# Substitutions in a minibinder against a Bacteroidota transposase IS200-like domain-containing protein

The target is a transposase IS200-like domain-containing protein from Bacteroidota.

Target sequence: MNGTRDFIYIHALWAIKDDQSLLPLSIRKVLFTFIQKEAVANGIQLLAINGPADHVHCLFKLMPFQHVSGIVKQLKETTAEWLNNNKLLQHPFEWDEAFAVYSVSPTTIDKATDYIVKQEQYHATKTLAQELEAFDKMNAHL

Starting binder sequence: MEVRVESNMRMELLPPEKDGDGNIYITVILVDEDGREYIVAVEVIYDPDDPDLDADDIDVTIRQTPSGEFIVRARRSDGRPVRYRVVVARAN

This is the structural model for those sequences.
């Protein structure tokens, strides 16, 4: 074999803290731009980012030396600090401490990307709780 | 569409976006001489009396005052006003 082959893809999801004010669309556009810049600066291969008013989805390629929880916690900590330092919201901002991570097959990357791009469409009729339940059911047979 | 920075800053214009309600988002990354980075997002609010407005019809000017504040103006290229909001955030 000529070299190591590393094709691990992670779909991560995290939400605003319960009872916190929602993220306006204009703020989300600036937030997603900031996250893309942070990903580049920190060697995170971000493939997609999007989300409705109450949570964020991102898809990234995981390098063998990276920790999945480390990446997610870094993005959550840095973005909360950034939102607060720029006073972009009328209240102190916090993410919920929990997050979800799912493996994504290399053969389904385009499908996962499309799902993330269409998050506003999906959540026109679905709540975060319904989305999480769907992922739980999808993974229950394993 | 023309996006101008009237200060001594480098600029990167991101592709414009339109949401399902017809609002247009123009996002610019600015870098000053000291390496400070800013994200400027302009939300042009949908006007049902002007349903064909597109990002190519919108001009934006950006200036940073000596105190560090940003003055951002958006208008149609033909000079007609648009309703808009601005978000500015330090990126680094």
């Amino acid at each position: 074999m000529n070299g190591t082959r590393d094709f691990i893809y992670i779909h991560a999801l995290w939400a605003i803290k319960d009872d916190q004010s929602l993220l306006p669309l204009s703020i989300r556009k600036v937030l997603f731009t900031f996250i893309q810049k942070e990903a580049v600066a920190n060697g995170i291969q971000l493939l997609a980012i999007n989300g409705p008013a109450d949570h964020v989805h991102c898809l990234f390629k995981l390098m063998p030396f990276q920790h999945v929880s480390g990446i997610v916690k870094q993005l959550k900590e840095t973005t909360a600090e950034w939102l607060n330092n720029n006073k972009l919201l009328q209240h102190p901002f916090e993410w919920d401490e929990a997050f979800a991570v799912y493996s994504v097959s290399p053969t389904t990357i385009d499908k996962a990307t499309d799902y993330i791009v269409k998050q506003e469409q999906y959540h026109a009729t679905k709540t975060l709780a319904q989305e999480l339940e769907a992922f739980d059911k999808m993974n229950a047979h394993l | 569409m023309e996006v101008r920075v009237e200060s001594n800053m480098r600029m990167e214009l991101l592709p414009p976006e339109k949401d399902g309600d017809g609002n247009i988002y123009i996002t610019v990354i600015l870098v000053d001489e000291d390496g400070r980075e800013y994200i400027v997002a302009v939300e042009v609010i949908y006007d049902p009396d002007d349903p064909d407005l597109d990002a190519d019809d919108i001009d934006v000017t950006i200036r940073q005052t000596p105190s560090g504040e940003f003055i951002v103006r958006a208008r149609r290229s033909d000079g007609r006003p648009v309703r808009y909001r601005v978000v500015v955030a330090r990126a680094n």

All structures are computer models, and every effect on binding is predicted from them rather than measured.

## Step 1: V40S

Binder Val40, on strand 5, makes no lasting contact with the target. With V40S the design ranks about the same, and the starting sequence remains the incumbent, the best design so far. Serine also stays out of the interface, which probably explains the indifference.

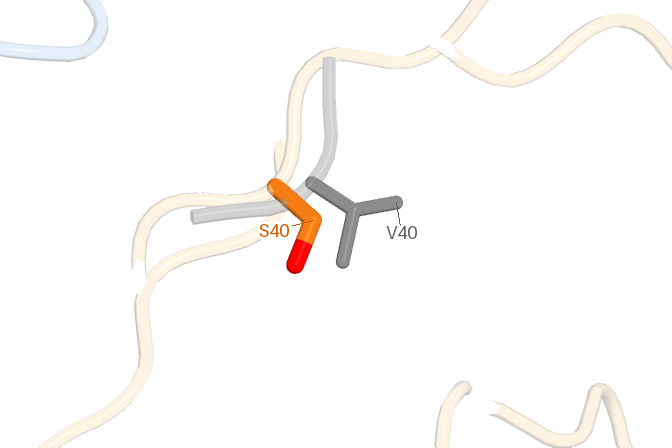
V40S, with the old side chain in gray and the new in orange; target residues, blue in close-ups, are too distant to appear here. In every panel, a dashed line is a polar contact in that particular model; the description keeps to bonds found in a majority of the models.

## Step 2: A89W

Binder Ala89, on strand 8, rests against target Trp82, Asn86 and Leu88. The tryptophan variant ranks far worse and is discarded. It cannot be placed reliably on the target, so its contacts are unknown. A site that suits a methyl group likely has no room for an indole ring.

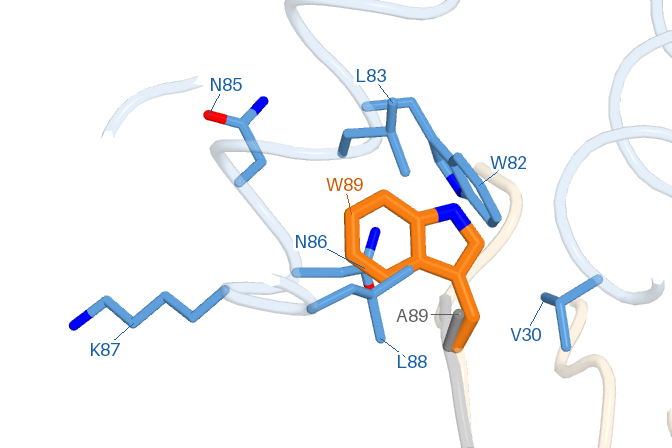
A89W, superimposed on the earlier design's pose, with target Val30, Trp82, Asn86, Leu88 and neighboring residues.

## Step 3: E17Q

On binder strand 3, Glu17 forms a salt bridge with target Lys29. E17Q, which removes the charge at similar size, ranks roughly level with the incumbent and is not adopted. Gln17 hydrogen-bonds to the same lysine, suggesting that a neutral polar partner can stand in for the acid.

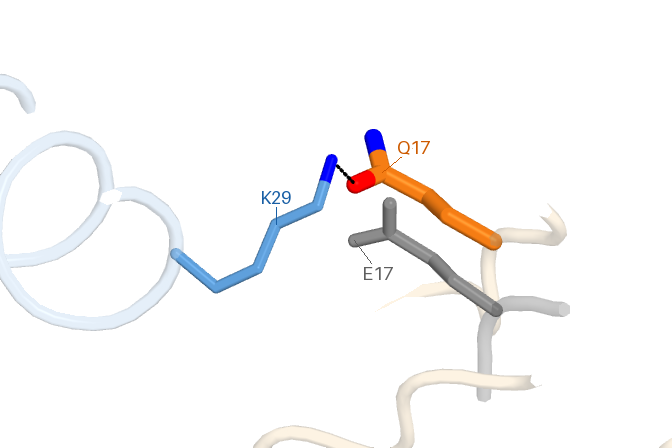
E17Q beside target Lys29.

## Step 4: E17S

Binder Glu17, the charge partner of target Lys29, is now shortened to serine. The variant ranks better and becomes the incumbent. Ser17 hydrogen-bonds to that lysine, and binder Leu14 gains contact with target Thr33. Glutamine makes a hydrogen bond too, without benefit, so the advantage may come from the shorter, less flexible side chain or from the added packing.

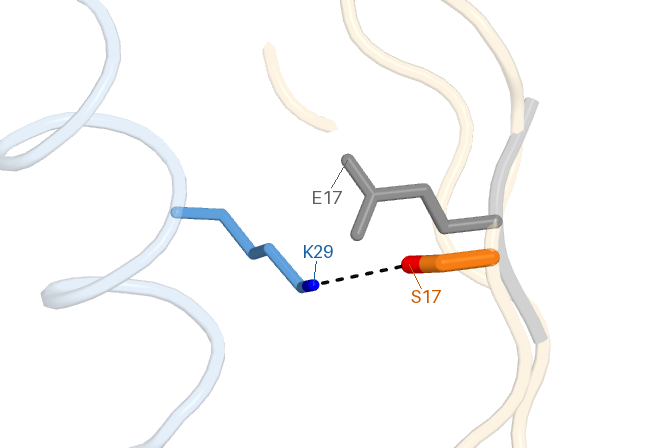
E17S beside target Lys29.

## Step 5: P51D + V87I

Binder Pro51 lies in a loop with no persistent target contact, while Val87, on strand 8, touches target Ser26, Ile27 and Val30. Together the substitutions rank better, and both are carried forward. Asp51 remains outside the interface, and Ile87 meets target Ser26 and Val30 but no longer Ile27. Its extra carbon may fit the helix surface more closely, although neither substitution can be credited alone.

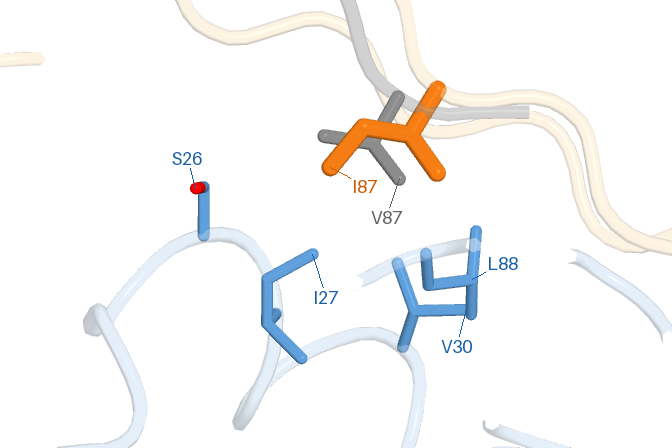
V87I with target Ser26, Ile27, Val30 and Leu88.

## Step 6: I29S + R90M

Binder Ile29, on strand 4, lies against target Thr33 and Lys37; binder Arg90, on strand 8, makes backbone hydrogen bonds to target Trp82 and Asn86. This pair ranks far worse, and the incumbent stands. Met90 preserves the backbone bonds, whereas Ser29 trades the packing for a hydrogen bond to target Lys37. Lost nonpolar contact is a plausible cause, but removing the arginine may also contribute.

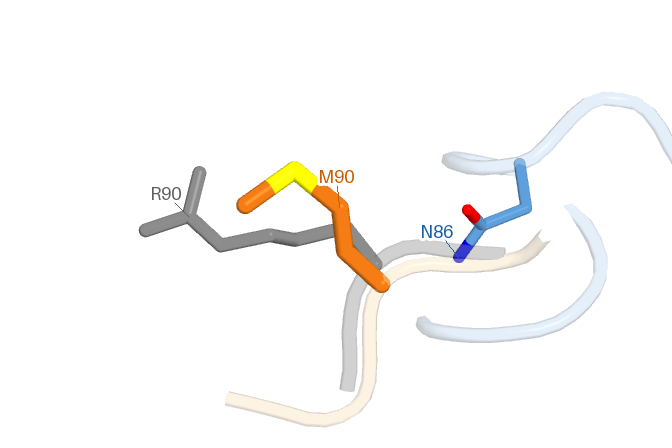
R90M beside target Asn86.

## Step 7: I29V

I29V trims one carbon from binder Ile29, which spans target Thr33 and Lys37. The design ranks worse, so isoleucine stays. Valine still reaches the lysine but loses the threonine. Since both side chains are nonpolar and β-branched, the difference is probably one of reach.

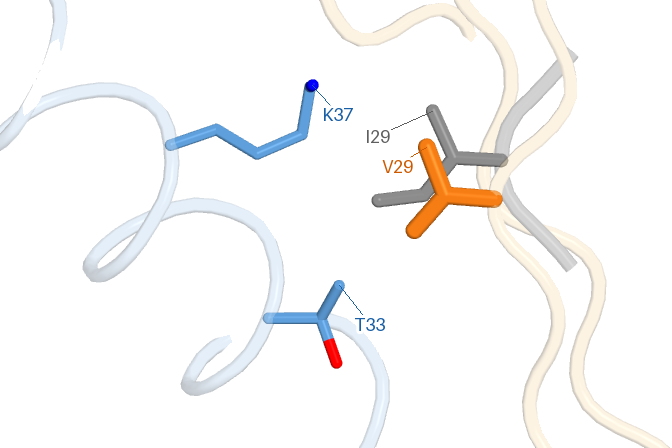
I29V with target Thr33 and Lys37.

## Step 8: S7N

Binder Ser7 sits in a loop and has no regular partner on the target. S7N leaves the ranking essentially unchanged and is not retained. Asparagine finds no partner either, consistent with a neutral polar exchange away from the interface.

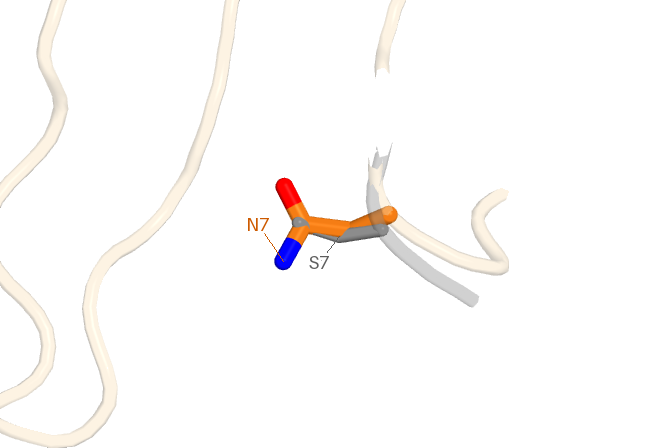
S7N, with no target residue near enough to draw.

## Step 9: I39Q

From strand 5, binder Ile39 presses against Val30, Thr33 and Phe34 on a target helix. Glutamine here ranks far worse and is rejected. It still touches Val30 and Thr33, and hydrogen-bonds to the Val30 backbone, but loses Phe34. Binder Leu14 and Ile29 also come away from target Thr33, and Ile29 from target Lys37. A polar amide appears to be a poor replacement on this largely nonpolar patch, even with a new hydrogen bond.

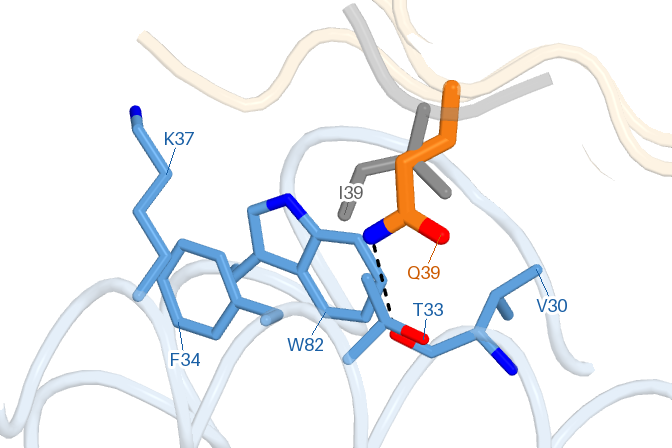
I39Q among target Val30, Thr33, Phe34, Lys37 and Trp82.

## Step 10: A89V

A89V adds two methyl groups where binder Ala89 meets target Trp82, Asn86 and Leu88. The result ranks far worse, and alanine is kept. Valine touches the same residues, so the contacts alone do not explain the drop. Taken with A89W, it suggests a space too tight for even modest enlargement.

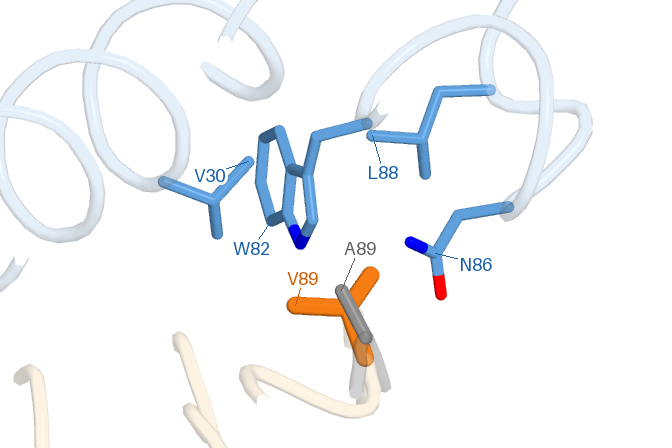
A89V with target Val30, Trp82, Asn86 and Leu88.

## Step 11: A41L

Binder Ala41, on strand 5, only grazes target Val30. With leucine in its place, the design ranks far better and takes over as the incumbent. Leu41 lies against target Ser26, Lys29 and Val30. The longer nonpolar side chain probably fills a gap left by alanine and buries more of the helix surface.

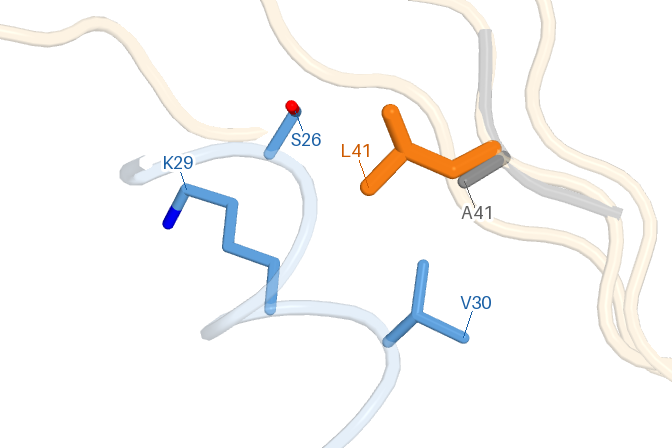
A41L with target Ser26, Lys29 and Val30.

## Step 12: L41A + D49G

Binder Leu41, which covers target Ser26, Lys29 and Val30, reverts to alanine, and binder Asp49, a loop residue outside the interface, becomes glycine. The combination ranks worse and is dropped. Ala41 again only brushes Val30, and Gly49 makes no sustained target contact. This agrees with the benefit of leucine in step 11, though the loop substitution may have an effect of its own.

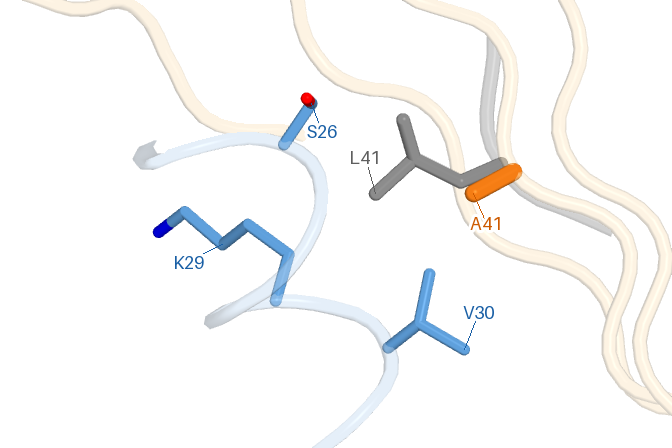
L41A with target Ser26, Lys29 and Val30.

## Step 13: A91W

Ala91, in a loop at the binder's C-terminal end, touches target Lys37. A91W ranks far worse, leaving the incumbent in place. Trp91 reaches target Phe34 as well as Lys37, but packing is lost between binder Ile29 and target Thr33, and between binder Glu37 and target Lys37. The large ring may win its contact by unseating other parts of the interface.

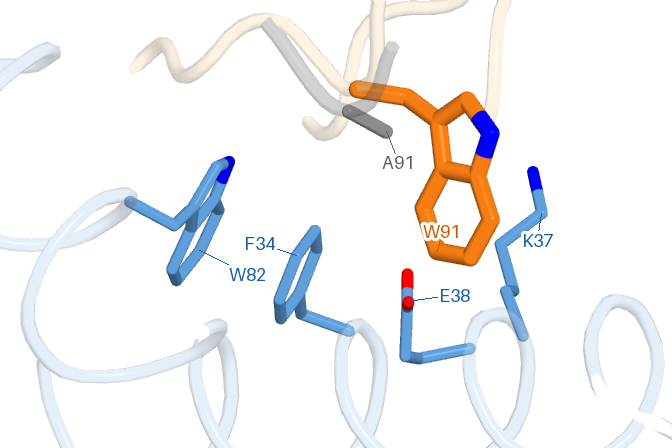
A91W with target Phe34, Lys37, Glu38 and Trp82.

## Step 14: I29W

Tryptophan replaces binder Ile29 opposite target Thr33 and Lys37. This design ranks worse and is set aside. Trp29 retains both contacts, and target Lys37 gains a salt bridge with binder Glu12. However, the lysine loses its salt bridge and packing with binder Glu37, along with its contact with binder Ala91. The added bulk seems to force a less favorable arrangement around it.

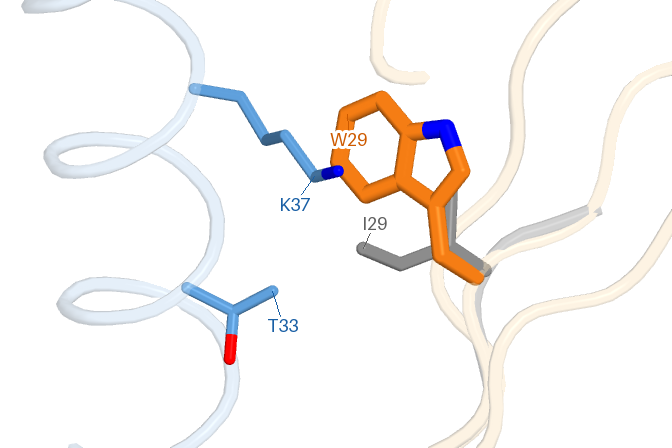
I29W with target Thr33 and Lys37.

## Step 15: I39Q + A89T

Binder Ile39 contacts target Val30, Thr33 and Phe34, and binder Ala89 contacts target Trp82, Asn86 and Leu88. Changing both ranks far worse, and neither substitution is kept. Gln39 again exchanges Phe34 for a hydrogen bond to the Val30 backbone, while Thr89 keeps alanine's partners. Binder Ile29, Ile87 and Ala91 lose target Thr33, Val30 and Lys37, respectively. I39Q is already very costly alone, so any added penalty from threonine is unresolved.

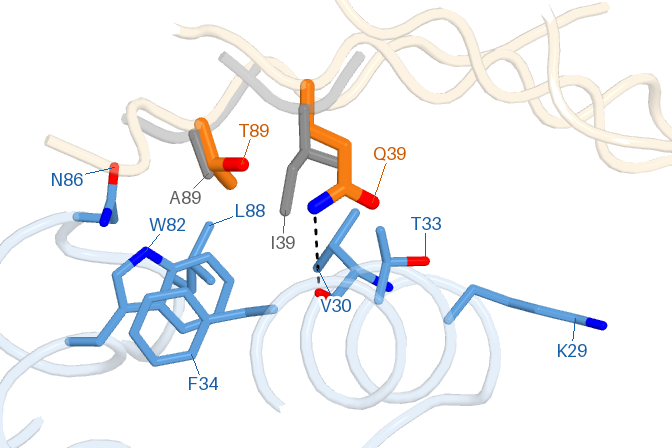
I39Q + A89T with target Lys29, Val30, Thr33, Phe34, Trp82, Asn86 and Leu88.

## Step 16: I39F + V86A

Binder Ile39, seated on target Val30, Thr33 and Phe34, becomes phenylalanine, and binder Val86, on strand 8 without lasting target contact, becomes alanine. The variant ranks worse than the incumbent and is not taken up. Phe39 keeps the old partners and adds target Lys37 and Trp82, while Ala86 stays out of contact. Binder Ile29 loses target Thr33, and binder Ala91 loses target Lys37. The ring may crowd its neighbors, but a cost from V86A, perhaps to strand stability, cannot be excluded.

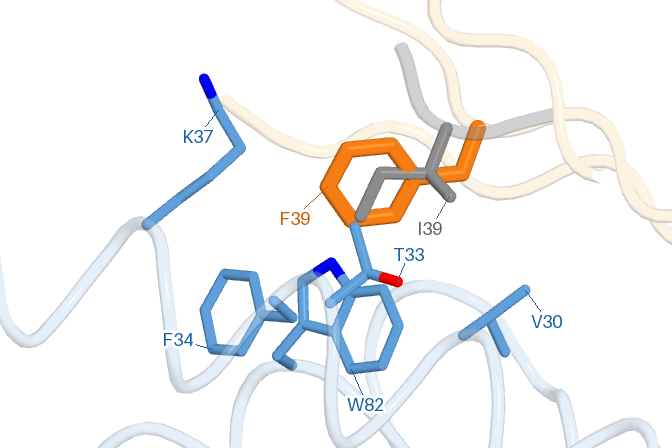
I39F among target Val30, Thr33, Phe34, Lys37 and Trp82.

## The best design and what the predictions favor

The best design is that of step 11, which carries E17S + A41L + P51D + V87I. It ranks far better than the starting binder, and its interface is predicted with confidence.

Final binder sequence: MEVRVESNMRMELLPPSKDGDGNIYITVILVDEDGREYIVLVEVIYDPDDDDLDADDIDVTIRQTPSGEFIVRARRSDGRPVRYRVIVARAN

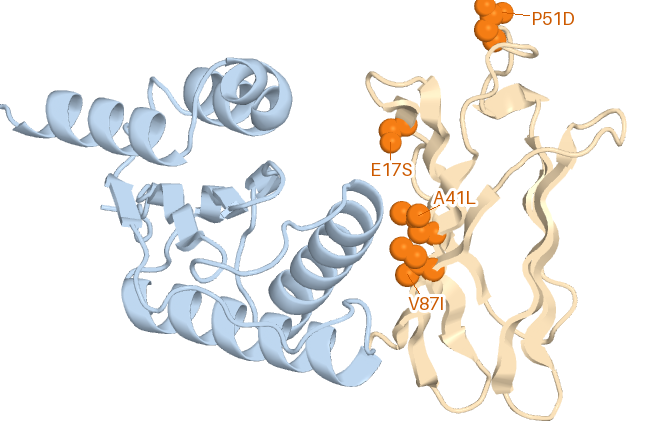
The final complex, with the target in pale blue, the binder in pale orange and side chains that differ from the start as orange spheres.

The predictions favor medium-sized aliphatic side chains laid against the target's helical surface from Ser26 to Lys37. Binder Leu41, Ile39 and Ile29 supply these, joined by Ile87, whose benefit is seen only together with P51D. Fit seems to matter more than bulk: leucine outranks alanine at position 41, but isoleucine outranks both valine and tryptophan at position 29. Facing target Trp82, Asn86 and Leu88, the models prefer a small alanine at binder position 89, next to the backbone hydrogen bonds of Arg90.

Around this core, binder Asp19 and Tyr25 touch target Leu25, and binder Glu37 pairs with target Lys37, although none of these is tested by substitution. Opposite target Lys29, a short polar serine is favored at binder position 17, with no apparent need for a charge. The predictions argue against enlarging binder Ala89, placing a polar amide at position 39, or putting tryptophan at position 29 or 91. They favor filling open space along the helix while leaving the existing packing intact.